The target is a Roadblock/LAMTOR2 domain-containing protein from Stenotrophomonas, and the sequence shown may be only one domain of it.

Target sequence: MGTPSSNVDSAALETELDQVINRSVGISMLLVSTADGRAIAHRSLNKLDPRRLSAMSNSFLTLGETLSRELGLSTADYVTMSTSQGSMVLVRVAADRPYTLAALGHADTSLAILLYAARDAAARIKQLL

Starting binder, a 63-residue minibinder: SSISFAELLERLAEAAEGASPAERARFRRLQRQLREVMRRIFEAAFPGNPDGFEDFRVYLYVN

Computed backbone of the complex, before any changes:
Amino acid sequence: MGTPSSNVDSAALETELDQVINRSVGISMLLVSTADGRAIAHRSLNKLDPRRLSAMSNSFLTLGETLSRELGLSTADYVTMSTSQGSMVLVRVAADRPYTLAALGHADTSLAILLYAARDAAARIKQLL
Amino acid sequence: SSISFAELLERLAEAAEGASPAERARFRRLQRQLREVMRRIFEAAFPGNPDGFEDFRVYLYVN
């Protein structure tokens, strides 16, 4: 029964990402990737390099996990990143295999609102993974 | 609870204090890798705004 991971329906994922962006205030980008850094679905209101962002985000999570083990720290459930230009959150999505959801927010969107929306989106897309 | 990226780097520096020269070198390489990946994430997510990296704040939320 070990069916390959190619069963993920990227079109269905991207339809759900569209719906999340349309009903959420201030999300400008959603990106779903495998934990090894491959982009599988995205929607963005602005120009985005989804392959580069997926690779770098998951490299950060992997390096962070390695250092957490070295320092005796727990593994992060979420990561937030913020500047004066906006924010991004990374949320782990535990399905048949590990995935990552990245959400980018506009400068006017509070981090708390972005994180809440991202966690909700992660729960919705988990059903499709 | 959360830990900032800056605090993570401080804890790496503290771990290196009592470490062998080989372990110190390994910790410095990991610090460089983390900083570089973080910069590349910033560039990918917030393109065209190099001054914004000075204000780039990263927090890891642990259970």

Every structure and every binding outcome described here was computed, and none was measured in a laboratory.

Design 1: Y61P

The first edit was Y61P, in the binder's second strand. Y61 formed backbone hydrogen bonds with target residues D77 and Y78, and its ring lay against Y78 and T80. The edit was predicted to be strongly destabilizing for binding, so the starting binder remained the current lead. P61 kept contact with Y78 and reached A76, but both backbone hydrogen bonds were gone. Proline fits poorly into paired strands, which probably explains the size of the drop.

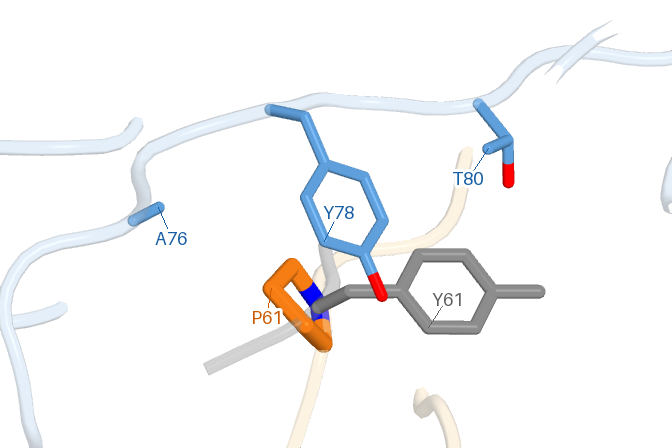
Close-up of Y61P, with the old side chain in gray, the new one in orange and target residues A76, Y78 and T80 in blue. These views use one predicted model apiece and draw its polar contacts as dashes; some don't hold up in repeat predictions, and the text doesn't count them.

Design 2: L60V

Next came L60V, one position earlier in the same strand. L60 touched the target's A76. Benchmarked against the current lead, the edited binder was predicted to rank lower for binding, and the edit was dropped. V60 still touched A76, while the neighboring V62 lost its own contact with that residue. Valine is smaller than leucine and may fill this spot less well, but the contacts explain the result only in part.

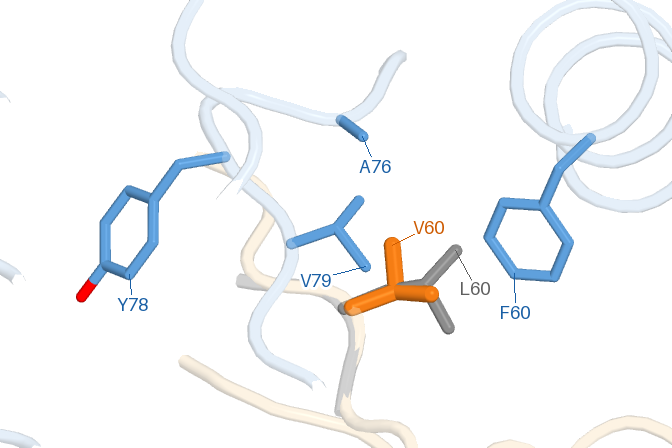
Close-up of L60V, with target residues F60, A76, Y78 and V79.

Design 3: L8F/Y59Q

This design joined two edits. L8, in the first helix, had only marginal contact with the target's L71 and L73. Y59, in the second strand, shared a backbone hydrogen bond with T80. Together the edits seemed to hurt predicted binding, and the current lead did not change. F8 gained contact with L67 and L73, and Q59 kept the backbone hydrogen bond. The contacts therefore don't explain the loss, and the pair can't show which edit was responsible.

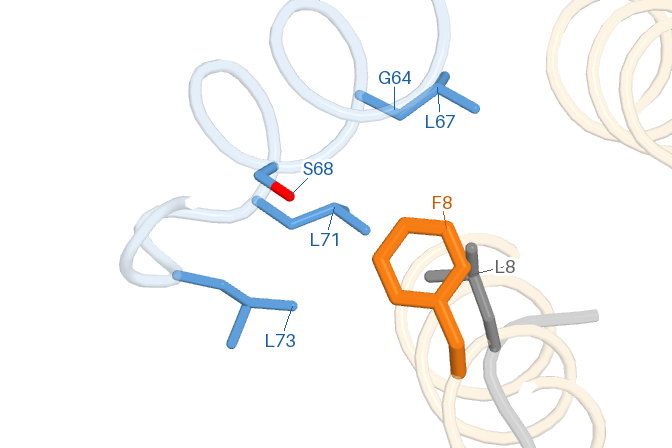
Close-up of L8F from the L8F/Y59Q design, with target residues G64, L67, S68, L71 and L73.

Design 4: V37L

V37L changed a residue of the second helix that rested on the target's S59 and F60. Predicted affinity after the edit stood about level with that of the current lead, so the edit was not carried forward. L37 kept both contacts and added M56. Exchanging one greasy side chain for a slightly larger one probably left the character of this contact much as it was.

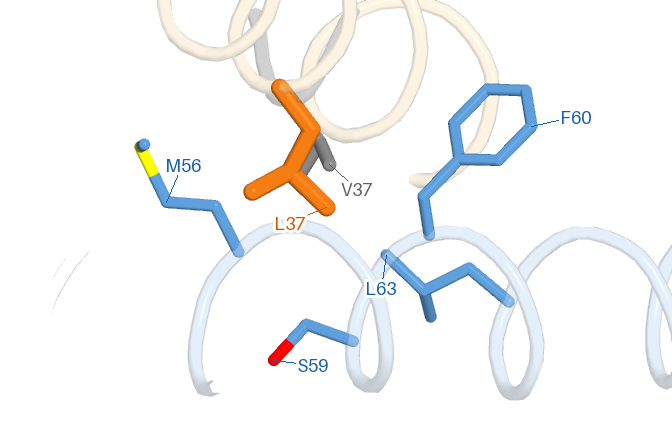
Close-up of V37L, with target residues M56, S59, F60 and L63.

Design 5: F46D/V62R

Two greasy residues became charged here. F46, in a loop, sat among the target's T83, Q85, G86, S87 and L104. V62, in the second strand, touched S74 and A76. With both edits the binder was predicted to end up much weaker, and the current lead stood. D46 kept only slight contact with T83, S84 and Q85, while R62 lay against L73 and S74. Placing charge where greasy side chains had been is a likely cause, though the two effects can't be separated.

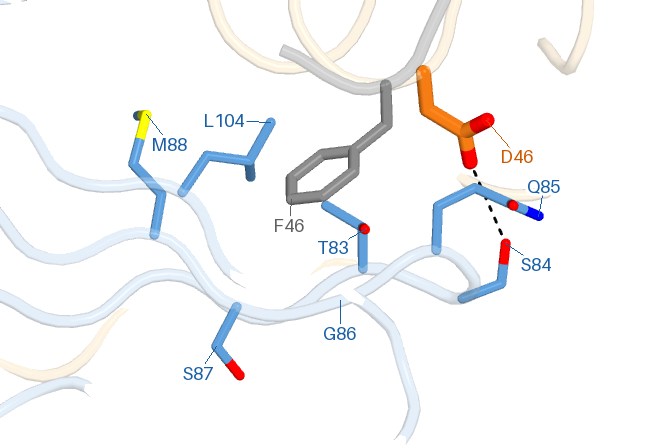
Close-up of F46D from the F46D/V62R design, with target residues T83, S84, Q85, G86, S87, M88 and L104.

Design 6: E43S

E43, in the second helix, made a salt bridge with the target's R52, and E43S removed its charge. As a result, predicted affinity toward the target was neither clearly gained nor lost, and the current lead kept E43. S43 formed a hydrogen bond to R52 instead. That remaining polar contact may have made up for the lost salt bridge.

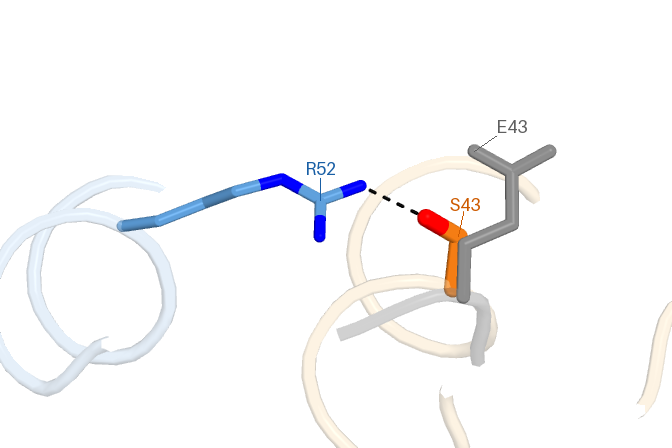
Close-up of E43S, with target residue R52.

Design 7: L12V/V58T

L12, in the first helix, rested on the target's L67, and V58, in the second strand, touched F60 and M81. This design shortened the first and made the second more polar. The pair was predicted to be destabilizing for binding and was not kept. V12 still met L67, but T58 kept only M81. Less greasy surface at the two positions is a plausible reason, with the share of each edit unknown.

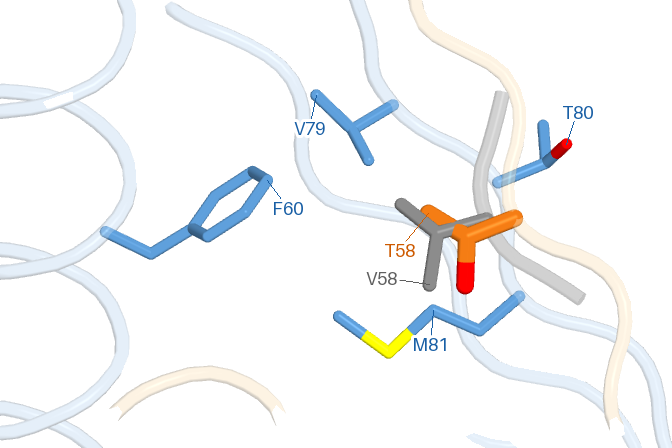
Close-up of V58T from the L12V/V58T design, with target residues F60, V79, T80 and M81.

Design 8: F46Y

F46Y returned to the loop residue that lay against T83, Q85, G86, S87 and L104 of the target, this time on its own. Tyrosine keeps the aromatic ring and adds a hydroxyl group. Against the current lead, the edited binder was predicted to rank far lower for binding, so F46 stayed. Y46 made hydrogen bonds to the backbone of G86 and S87 but lost its contact with T83. The added polar group probably suits this mostly greasy contact poorly, despite its new hydrogen bonds.

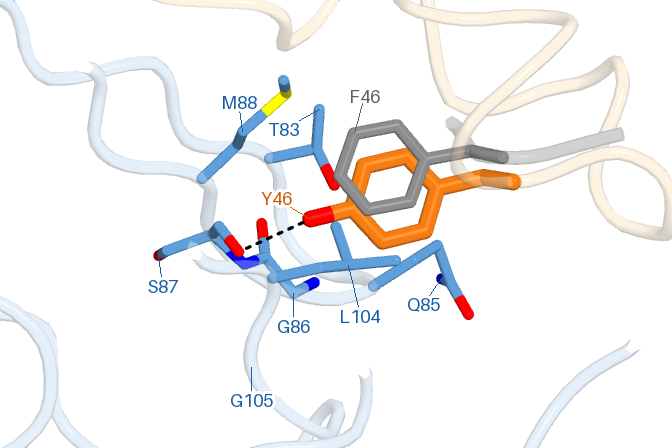
Close-up of F46Y, with target residues T83, Q85, G86, S87, M88, L104 and G105.

Design 9: V62L

V62L lengthened a greasy side chain in the second strand, where V62 touched the target's S74 and A76. The edit seemed to help predicted binding and was carried forward, making this design the current lead. L62 reached L73 while keeping A76. The neighboring N63 also gained backbone hydrogen bonds to S74 and T75, along with contact with D77. The larger greasy side chain probably covers this edge of the target better.

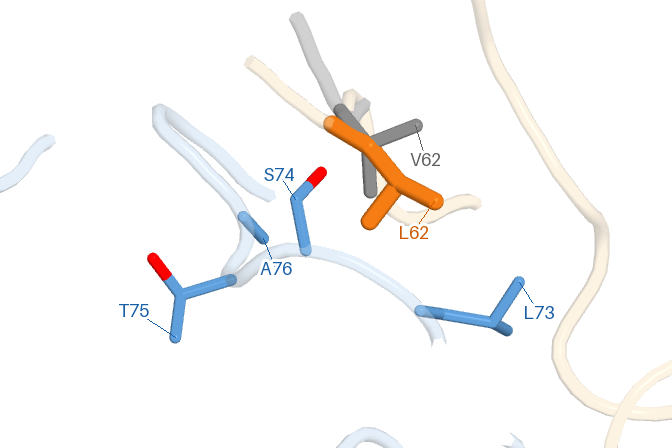
Close-up of V62L, with target residues L73, S74, T75 and A76.

Design 10: R26N/I41A

Both edits fell in the second helix. R26 made a salt bridge with the target's E70, and I41 sat against M56, S57, F60 and M81. Predicted affinity with the two edits stood roughly level with that of the current lead, which was left as it was. N26 had little contact with E70, and A41 kept only F60. Such losses would usually be expected to cost something, so the contacts don't explain the result.

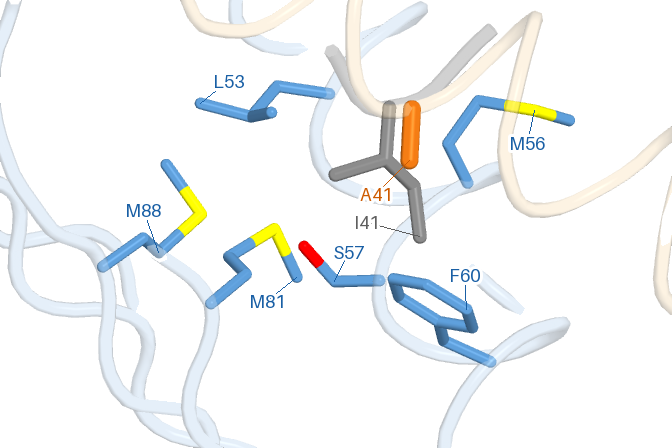
Close-up of I41A from the R26N/I41A design, with target residues L53, M56, S57, F60, M81 and M88.

Design 11: N63G

N63G removed the side chain of a loop residue. N63 made backbone hydrogen bonds to the target's S74 and T75 and lay against D77. The binder was predicted to end up binding about as well as the current lead, so N63 was retained. G63 kept the backbone hydrogen bond with T75 but lost the other contacts. The surviving bond needs no side chain, which may be why the edit cost so little.

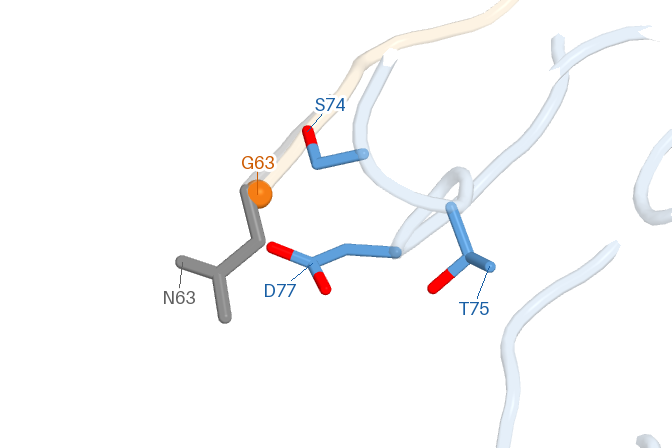
Close-up of N63G, with target residues S74, T75 and D77.

Design 12: F27H/R57Y

F27, in the second helix, had slight contact with the target's E70, and R57, in the second strand, shared a backbone hydrogen bond with S82. As a result of the two edits, predicted affinity toward the target was lost, and the current lead held. H27 formed a hydrogen bond to E70, and Y57 kept the bond with S82. Elsewhere, F46 lost its contact with T83, and so did the backbone of G52. Why the pair did worse is not clear from these changes.

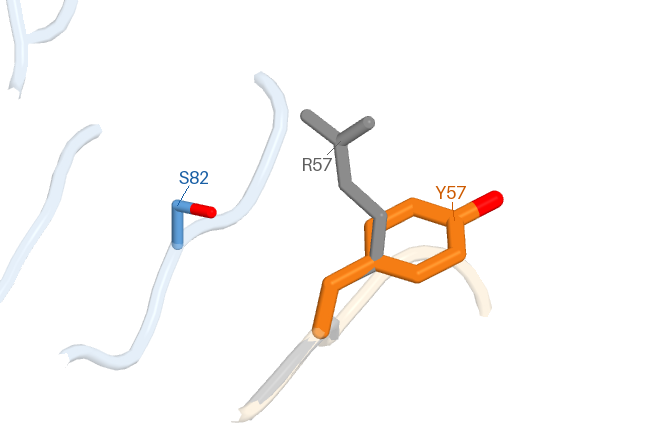
Close-up of R57Y from the F27H/R57Y design, with target residue S82.

Design 13: F46M/G52T

F46 was changed again, now to a flexible greasy side chain, together with G52, whose backbone made a hydrogen bond to the target's T83. F46 itself touched T83, Q85, G86, S87 and L104. The pair was predicted to be destabilizing for binding and was set aside. M46 kept Q85, G86 and L104, while T52 had no lasting contact. Losing the aromatic ring may have contributed, but so may the change at G52.

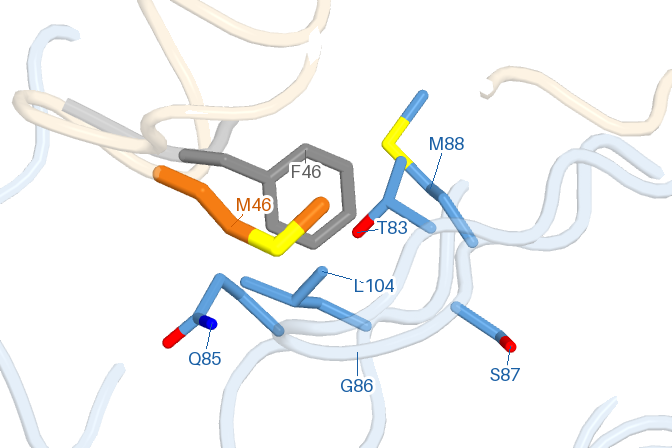
Close-up of F46M from the F46M/G52T design, with target residues T83, Q85, G86, S87, M88 and L104.

Design 14: M38Q

M38, in the second helix, had no lasting contact with the target, and M38Q replaced it with a polar residue. Benchmarked against the current lead, the edited binder was predicted to rank higher for binding, so Q38 was carried forward into a new lead. Q38 touched nothing on the target either. Nearby contacts shifted, with some gained and others lost, and they don't clearly explain the gain.

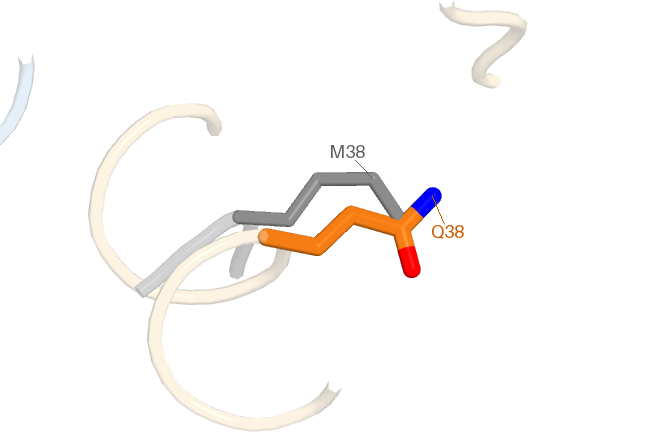
Close-up of M38Q, where no target residue is close enough to be drawn.

Design 15: Y59V/L62F

Two residues of the second strand changed. Y59 shared a backbone hydrogen bond with the target's T80, and L62 rested on L73 and A76. Together the edits seemed not to matter much for predicted binding, and the current lead kept Y59 and L62. V59 retained the backbone bond, while F62 touched S74, T75 and A76 but not L73. Both new side chains are greasy, which may be enough at these positions.

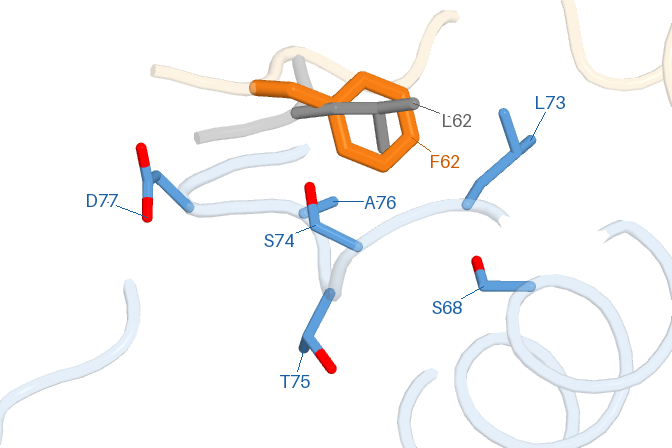
Close-up of L62F from the Y59V/L62F design, with target residues S68, L73, S74, T75, A76 and D77.

Design 16: A45V

A45V enlarged a small residue in the second helix that touched the target's M88. Predicted affinity after the edit stood below that of the current lead, so A45 stayed. V45 added contacts with L53 and L104, yet I41 lost S57 and M88, and V37 lost L63. The larger side chain may crowd this spot and disturb its neighbors.

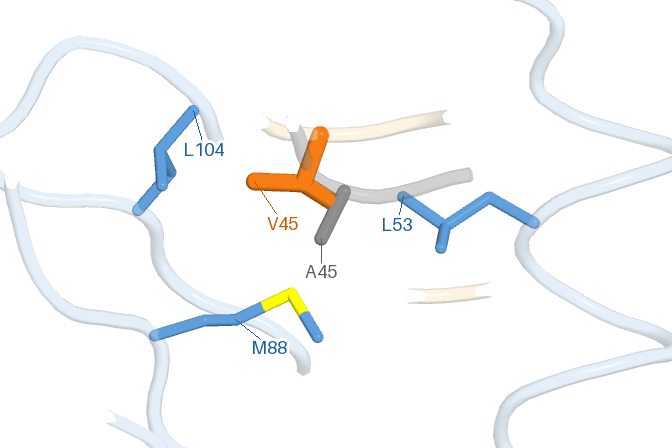
Close-up of A45V, with target residues L53, M88 and L104.

Design 17: L12F

L12F put an aromatic ring in the first helix, where L12 lay against the target's L67. The binder was predicted to end up weaker, and L12 was kept. F12 touched E70 and L71 as well as L67, so the drop came despite added contact. The bulkier ring may fit less well here, with Q33 and V37 both losing contact with L63.

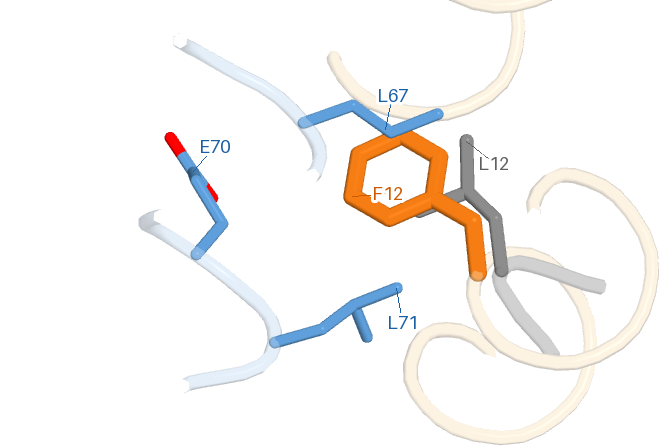
Close-up of L12F, with target residues L67, E70 and L71.

Design 18: V37Y

V37 came up again, this time as V37Y. In the current lead it rested on the target's S59, F60 and L63. Predicted affinity toward the target was neither clearly gained nor lost, and V37 remained. Y37 kept all three contacts and added M56. This position appears to have room for a larger side chain without drawing much benefit from it.

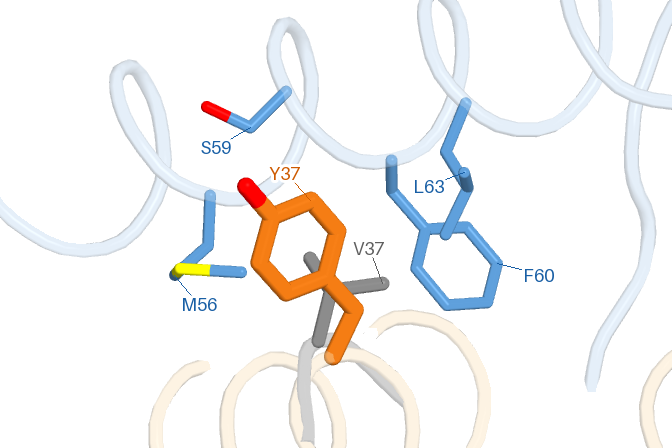
Close-up of V37Y, with target residues M56, S59, F60 and L63.

Design 19: L8M/I41L

This design exchanged greasy residues for others of similar size. L8, in the first helix, touched the target's L67 and L71, and I41, in the second helix, touched M56, S57, F60, M81 and M88. The pair was predicted to be stabilizing for binding and was carried forward as the new lead. M8 added S68, while L41 kept the same five contacts. A slightly better greasy fit is plausible, but the edits were not tested apart.

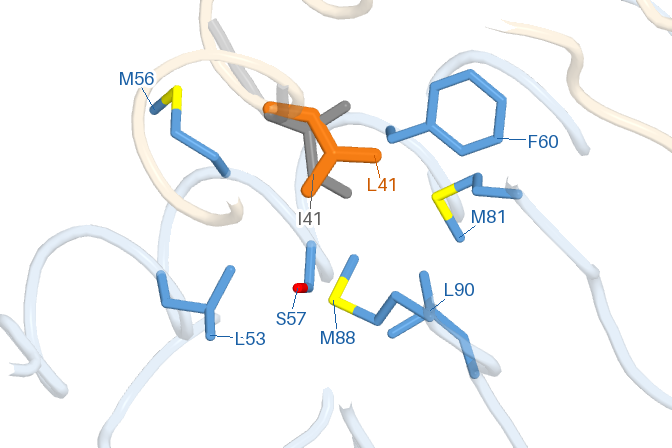
Close-up of I41L from the L8M/I41L design, with target residues L53, M56, S57, F60, M81, M88 and L90.

What this target wants from a binder

The best design overall was the last one, carrying L8M, M38Q, I41L and V62L. It was predicted to bind far better than the starting binder.

Final binder: SSISFAEMLERLAEAAEGASPAERARFRRLQRQLREVQRRLFEAAFPGNPDGFEDFRVYLYLN

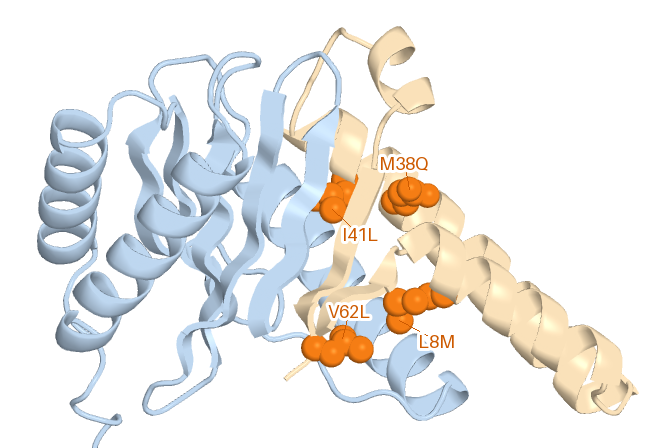
The whole final complex, with the target in pale blue, the binder in pale orange and the side chains that differ from the start as orange spheres.

The predictions favor a greasy face on the binder's two main helices, set against the target's F60, L67, M56 and M81, beside a strand that pairs with target residues D77 to S82. At position 46 they favor phenylalanine. Tyrosine alone cost a great deal, and aspartate and methionine also lost, though each came with a second edit. Position 12 favors leucine, since phenylalanine did worse alone and valine did worse in a pair. Position 45 favors a small alanine, and position 60 favors leucine over valine.

In the strand, position 61 should keep its backbone hydrogen bonds, so proline is best avoided. Position 62 favors leucine over valine. Phenylalanine held level there alongside Y59V, while arginine was part of a much weaker pair.

Other positions look more forgiving. Position 37 accepted valine, leucine or tyrosine, position 43 accepted serine, and position 63 accepted glycine. Methionine at 8 and leucine at 41 are favored only as a pair. Glutamine at 38 helped without touching the target, a reminder that contacts alone do not account for every prediction.